Mutations in a minibinder against a nucleoside 2-deoxyribosyltransferase

The target was nucleoside 2-deoxyribosyltransferase from a Candidatus Anoxychlamydiales bacterium: MKYYIATSIKRAKEHNLIRDTLNKLGHMITYDWTIHGSIKKTSLKRLKEVGENMVDAIKHADFIVVLLPGGKGTHTELGASLAYNKPVFVHTLDLNLMQLGDQTCAFYYHRLIKHVDCSLEKGAEFINQQLETLFLLSKF

The starting design was a helical minibinder of 67 residues: SSAAERRRIRIAKTKIMGILWRLFQAGDPSLEEPLRALKERFKEASAAGDLDELEKILPEAKELAAQ

All structures and binding effects described here were computed, and none was measured by experiment.

The site combined the two ends of the target chain. Near the C-terminus, a helix presented the acidic E125 and E132 and the nonpolar L131, L134, F135 and L136, then gave way to a tail bearing S138 and F140. The N-terminal M1, the segment from L25 to H27, and the loop residue D62 also contributed. The binder met this surface with its first two helices. Each trial mutated the best design so far, called the template.

Trial 1. The predicted effect of R10->K and F42->Y on affinity was beneficial. In helix 1, lysine did what arginine had done, lying against the target's L25 and forming a salt bridge with its E125. In helix 2, tyrosine kept the ring contacts with the target's F135 and L136 while also touching and hydrogen bonding to E132. The binder's S46 gained a hydrogen bond to that glutamate too, and its T14 came against the target's L25. A hydroxyl on an aromatic ring suits the boundary between a nonpolar patch and a carboxylate, making tyrosine a plausible source of the gain, although it was not tested alone. Both mutations entered the template.

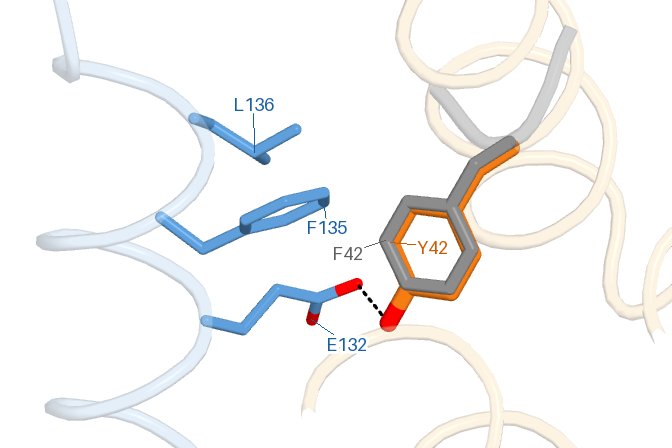
Binder mutation F42->Y beside the target's E132, F135 and L136, with the old side chain gray, the new one orange and target residues blue. The close-ups each come from a single predicted structure, whose polar contacts are dashed; some don't hold up in repeat predictions, and the text doesn't count them.

Trial 2. A variant carrying K10->V, M17->F, R22->F and K43->L was set against the template, and its predicted binding was far inferior. It could not be placed reliably on the target. The binder's K10 and R22 had formed salt bridges with the target's E125 and D62, which neither valine nor phenylalanine could reproduce. Its M17 had lain against the target's E132 and F135, and its K43 against L136. Loss of charge pairing may have outweighed any benefit from added nonpolar surface, but no single mutation could be blamed. The template was retained.

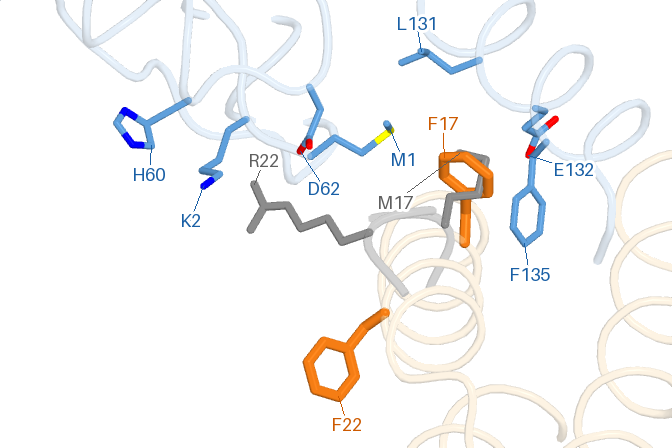
Binder mutations M17->F and R22->F with the target's M1, K2, H60, D62, L131, E132 and F135.

Trial 3. With K13->L and F24->Y, both in helix 1, the binder was predicted to perform worse than the template. Lysine had formed a salt bridge with the target's E132, whereas leucine only grazed it. Tyrosine still met the target's F140 but lacked phenylalanine's contact with S138. The binder's M17 made new contacts with the target's M1 and L131, apparently too little to compensate. Replacing a charged partner of E132 with a hydrocarbon was a likely cost, though the tyrosine may have shared in it. Neither mutation was kept.

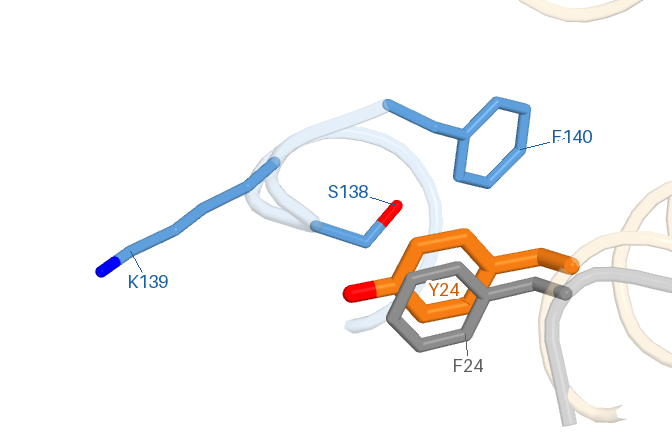
Binder mutation F24->Y beside the target's S138, K139 and F140.

Trial 4. After M17->R, modelled affinity stood above that of the template. From helix 1, methionine had rested on the target's E132 and F135. Arginine preserved those contacts, extended to M1 and L131, and added a hydrogen bond to N128 and a salt bridge with E132. Elsewhere, the binder's I11 met the target's L25, while its S46 lost the bond to E132. This single mutation suggested a good match between a mixed surface and a side chain with two characters: a hydrocarbon stem for the nonpolar residues and a guanidinium tip for the polar ones. The variant became the template.

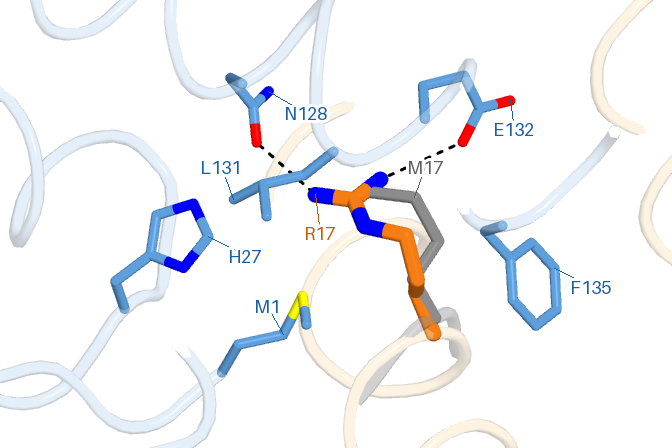
Binder mutation M17->R among the target's M1, H27, N128, L131, E132 and F135.

Trial 5. Relative to the template, K13->Q and R17->M were predicted to make a much poorer binder. Methionine covered the same target residues as arginine, but without the hydrogen bond to N128 or the salt bridge with E132. Glutamine scarcely reached E132, so both of that residue's cationic partners were gone. Further away, the salt bridge between the binder's K10 and the target's E125 also broke. The fall was larger than the gain arginine had brought in trial 4, suggesting that K13 mattered in its own right. Both mutations were discarded.

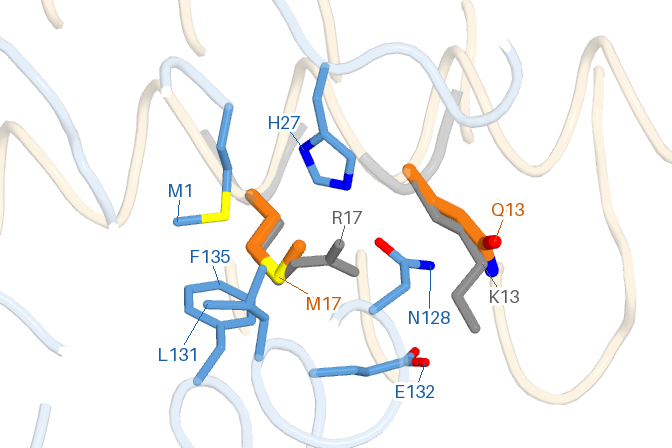
Binder mutations R17->M and K13->Q with the target's M1, H27, N128, L131, E132 and F135.

Trial 6. The computed effect of K15->R and K39->Y on affinity was detrimental. The binder's K15, in helix 1, had only brushed the target's G26, and arginine made no lasting contact. Its K39, in helix 2, had hydrogen bonded to the backbone of the target's F135, L136 and S138, where the helix ends. Tyrosine retained the backbone bonds but lost a further hydrogen bond to S138 and the packing against L136. Exposed carbonyls at the C-terminal end of a helix favor a positive charge, which may explain why a neutral ring served less well, although K15->R was not separately excluded. The template stood.

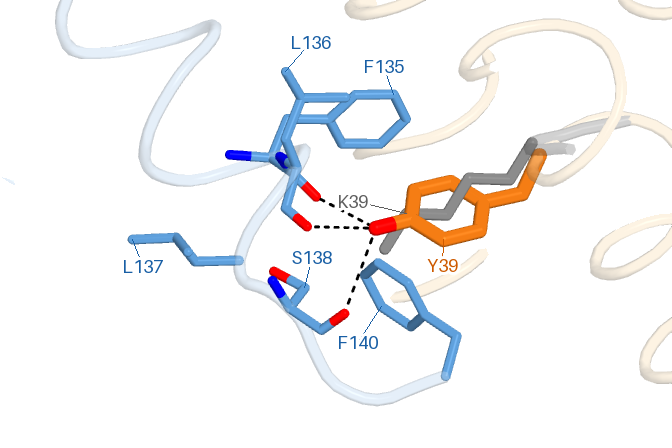
Binder mutation K39->Y beside the target's F135, L136, L137, S138 and F140.

Trial 7. When the variant with R22->Q and K39->R was compared with the template, its modelled binding was far inferior. No dependable bound arrangement emerged. The binder's R22, in helix 1, had paired with the target's D62 and bonded to the H60 backbone, despite lying near the like charge of K2. Glutamine could not supply that salt bridge. Arginine at binder position 39 conserved the charge, but its broad, flat tip may have fitted the end of the target helix less well than lysine's compact ammonium group. Either change could have been responsible, and neither was adopted.

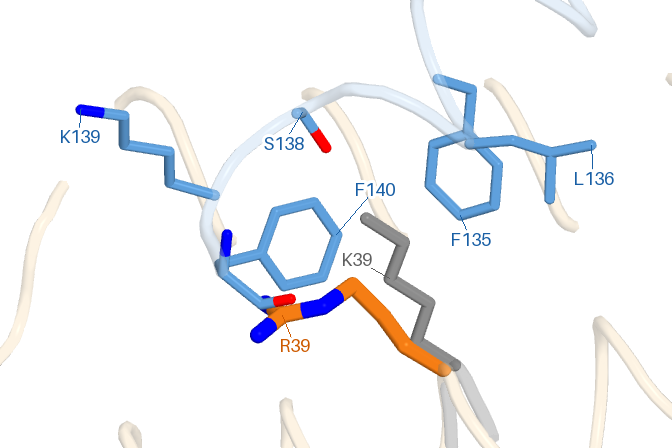
Binder mutation K39->R, overlaid on the earlier design's pose, with the target's F135, L136, S138, K139 and F140.

Trial 8. The variant bearing R17->P and K39->R was predicted to perform far worse than the template. Again its position on the target was uncertain. Proline removed the side chain that had reached the target's N128 and E132 and, lacking a backbone amide hydrogen, probably disturbed helix 1. That alone could have explained the result, so the cost of arginine at binder position 39 remained unresolved. The template was unchanged.

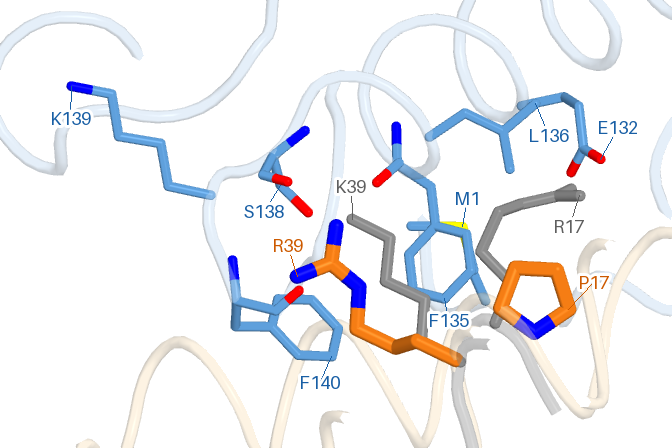
Binder mutations K39->R and R17->P, overlaid on the earlier design's pose, with the target's M1, E132, F135, L136, S138, K139 and F140.

Trial 9. Following R7->L, T14->A, F24->N and E33->A, predicted affinity stood above that of the template. At binder position 14, threonine had touched the target's L25 and bonded to its backbone. Alanine gave this up, stayed against G26 and H27, and made a backbone-to-backbone hydrogen bond with the target's M1. Asparagine still touched the target's F140, which the binder's L20 now reached as well. The binder's S46 regained its bond to the target's E132, while its K39 lost packing against L136.

The new leucine only skimmed the target's K24 and L25, and binder position 33 in helix 2 had no steady contact before or after. Smaller side chains may have let helix 1 settle more favorably, and alanine generally stabilizes helices, but the credit could not be divided. All four mutations were carried forward.

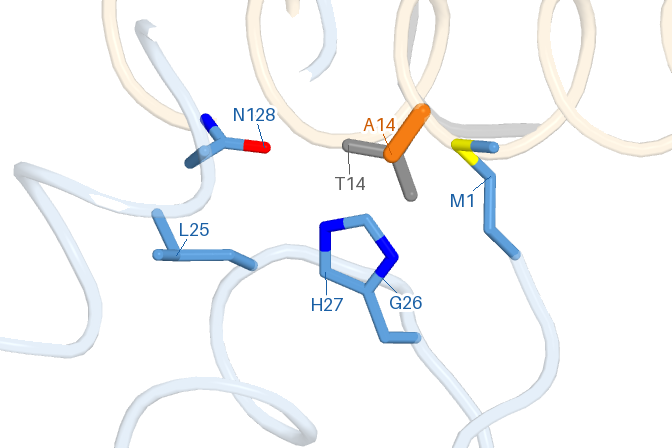
Binder mutation T14->A beside the target's M1, L25, G26, H27 and N128.

Trial 10. A3->P was expected to leave the binder about as strong as the template. Neither residue made a sustained contact with the target. Proline is often tolerated in the first turn of a helix, where its missing amide hydrogen costs little, and this probably distinguished binder position 3 from position 17. The mutation was not kept.

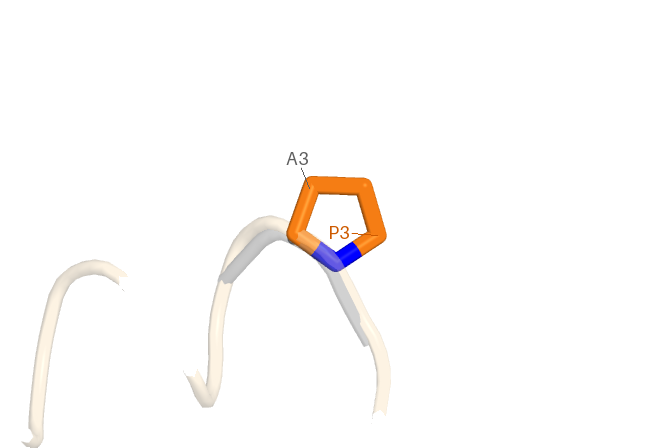
Binder mutation A3->P, with no target residue near enough to be shown.

Trial 11. For I11->V, L35->I, K43->M and E44->V, no appreciable effect on affinity was expected. In helix 1, valine covered the target's L25 and G26 as isoleucine had. In helix 2, the new isoleucine remained on the target's F140 and methionine on its L136, while binder position 44 stayed out of steady contact. The binder's S46 lost its bond to the target's E132. The methionine suggested that K43 had served mainly through its hydrocarbon stem. The template was retained.

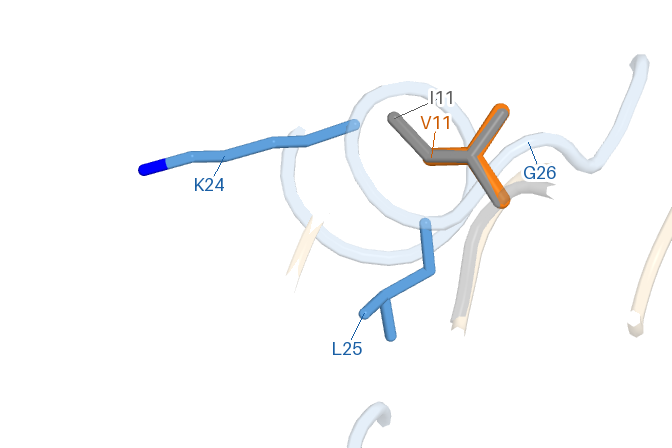
Binder mutation I11->V beside the target's K24, L25 and G26.

Trial 12. The K39->N variant was set against the template, and its computed binding was far inferior. Lysine had bonded to the backbone of the target's F135, S138 and F140, made a further bond to S138, and lain against both phenylalanines. Asparagine kept only the contact with F140. A new bond from the binder's R36 to the target's F140 backbone did not make up the loss. This lone mutation established the importance of position 39 in the model, with asparagine presumably too short, as well as uncharged, to cap the target helix. Lysine stayed.

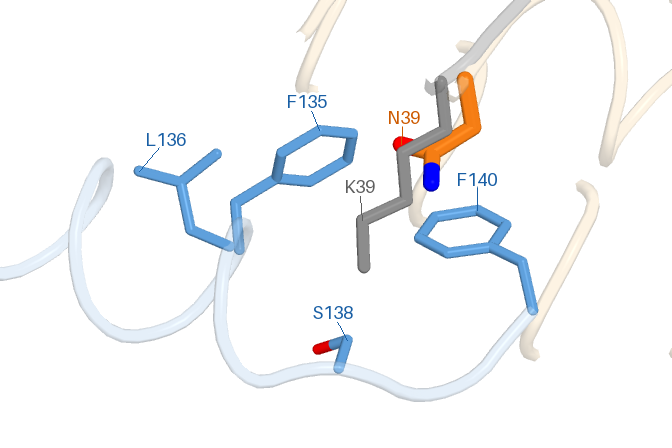
Binder mutation K39->N beside the target's F135, L136, S138 and F140.

Trial 13. The Q25->K variant was predicted to perform on par with the template. Glutamine, in helix 1, had made no persistent contact, and lysine merely brushed the target's N85. The binder's K39 recovered its packing against the target's L136. The added charge evidently found no useful partner, and it was not adopted.

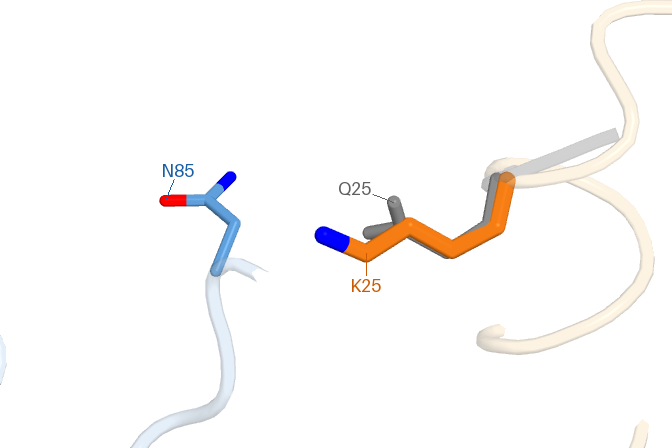
Binder mutation Q25->K near the target's N85.

Trial 14. After E60->D, modelled affinity stood about level with that of the template. This binder position lay in helix 3, and neither acid engaged the target. The binder's K39 gained contact with the target's L136 and its S46 lost the bond to E132. That such contacts shifted with a remote mutation suggested they were marginal. The template stood.

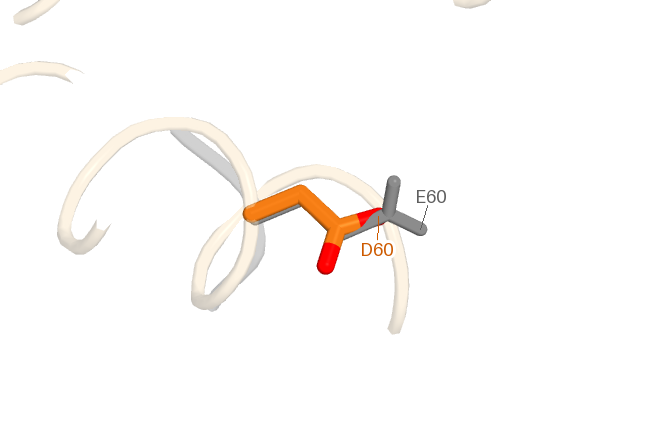
Binder mutation E60->D, with no target residue within drawing distance.

Trial 15. Together, K13->Q, R17->Y, K39->E and S46->D were predicted to yield a much poorer binder than the template. The complex could not be modelled with confidence. Glutamine and tyrosine removed the salt bridges to the target's E132, and aspartate put a like charge where serine had bonded to it. Glutamate offered a negative charge to the backbone carbonyls that lysine had capped. Each change plausibly worked against the site's electrostatics, though their shares were unknown. None was kept.

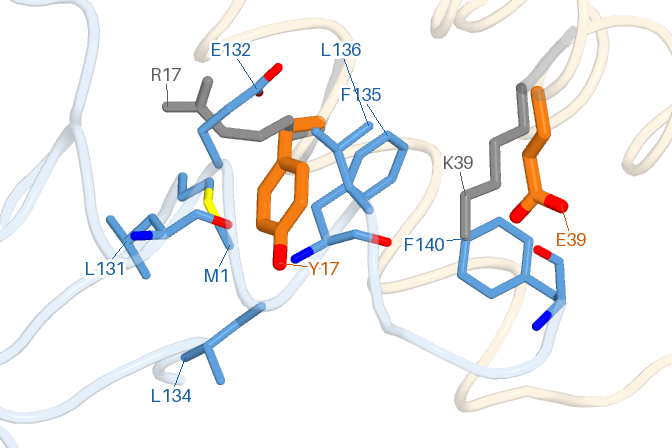
Binder mutations R17->Y and K39->E, overlaid on the earlier design's pose, with the target's M1, L131, E132, L134, F135, L136 and F140.

Trial 16. The predicted effect of I11->V and L35->A on affinity was negligible. Valine again lay against the target's L25 and G26, and even alanine still touched its F140. The binder's L23 also reached F140, perhaps compensating for the shortened side chain, and its W21 met the target's P87. Hydrogen bonds from the binder's K39 to the F140 backbone and from its S46 to the target's E132 were lost without evident penalty. The template was retained.

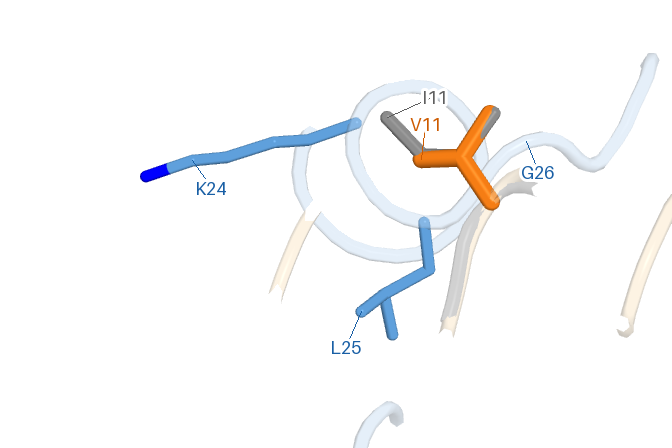
Binder mutation I11->V with the target's K24, L25 and G26.

The best design overall came from trial 9 and carried R7->L, R10->K, T14->A, M17->R, F24->N, E33->A and F42->Y. Its interface was modelled with confidence, and its predicted binding was far better than that of the starting design.

Its sequence was: SSAAERLRIKIAKAKIRGILWRLNQAGDPSLEAPLRALKERYKEASAAGDLDELEKILPEAKELAAQ

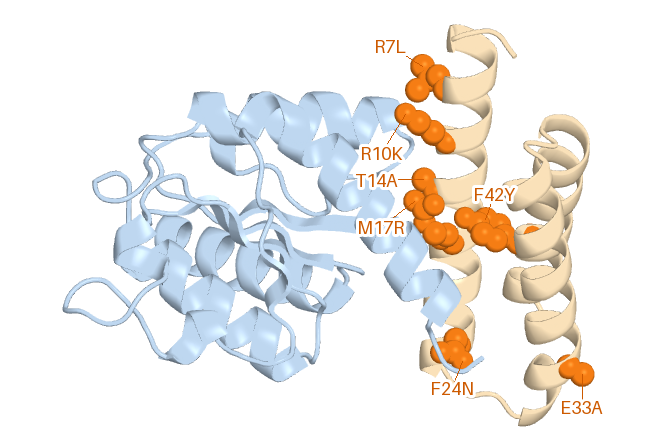
The final complex, with the target pale blue, the binder pale orange and side chains that differ from the start as orange spheres.

The predictions favored a binder that covered the nonpolar patch around the target's F135 while satisfying the polar groups at its borders. The clearest preferences were for lysine at binder position 39, capping the target helix, and arginine at position 17, combining nonpolar packing with bonds to the target's N128 and E132. The binder's K13 and Y42 also served E132, while its K10 and R22 paired with the target's E125 and D62, although none of these was tested alone. Its L20 and W21 supplied nonpolar contact with the target's F135 and were never varied. Alanine at binder position 14 suited the approach to the target's M1, G26 and H27, position 24 did not need an aromatic ring, and positions 11, 35 and 43 accepted other nonpolar side chains.

The predictions argued against shortening the binder's K39, and no variant that replaced it matched the template. With less certainty about individual causes, they also disfavored removing the cations that faced the target's acids, placing carboxylates beside its E132 or its helix end, and putting proline in the middle of the binder's first helix.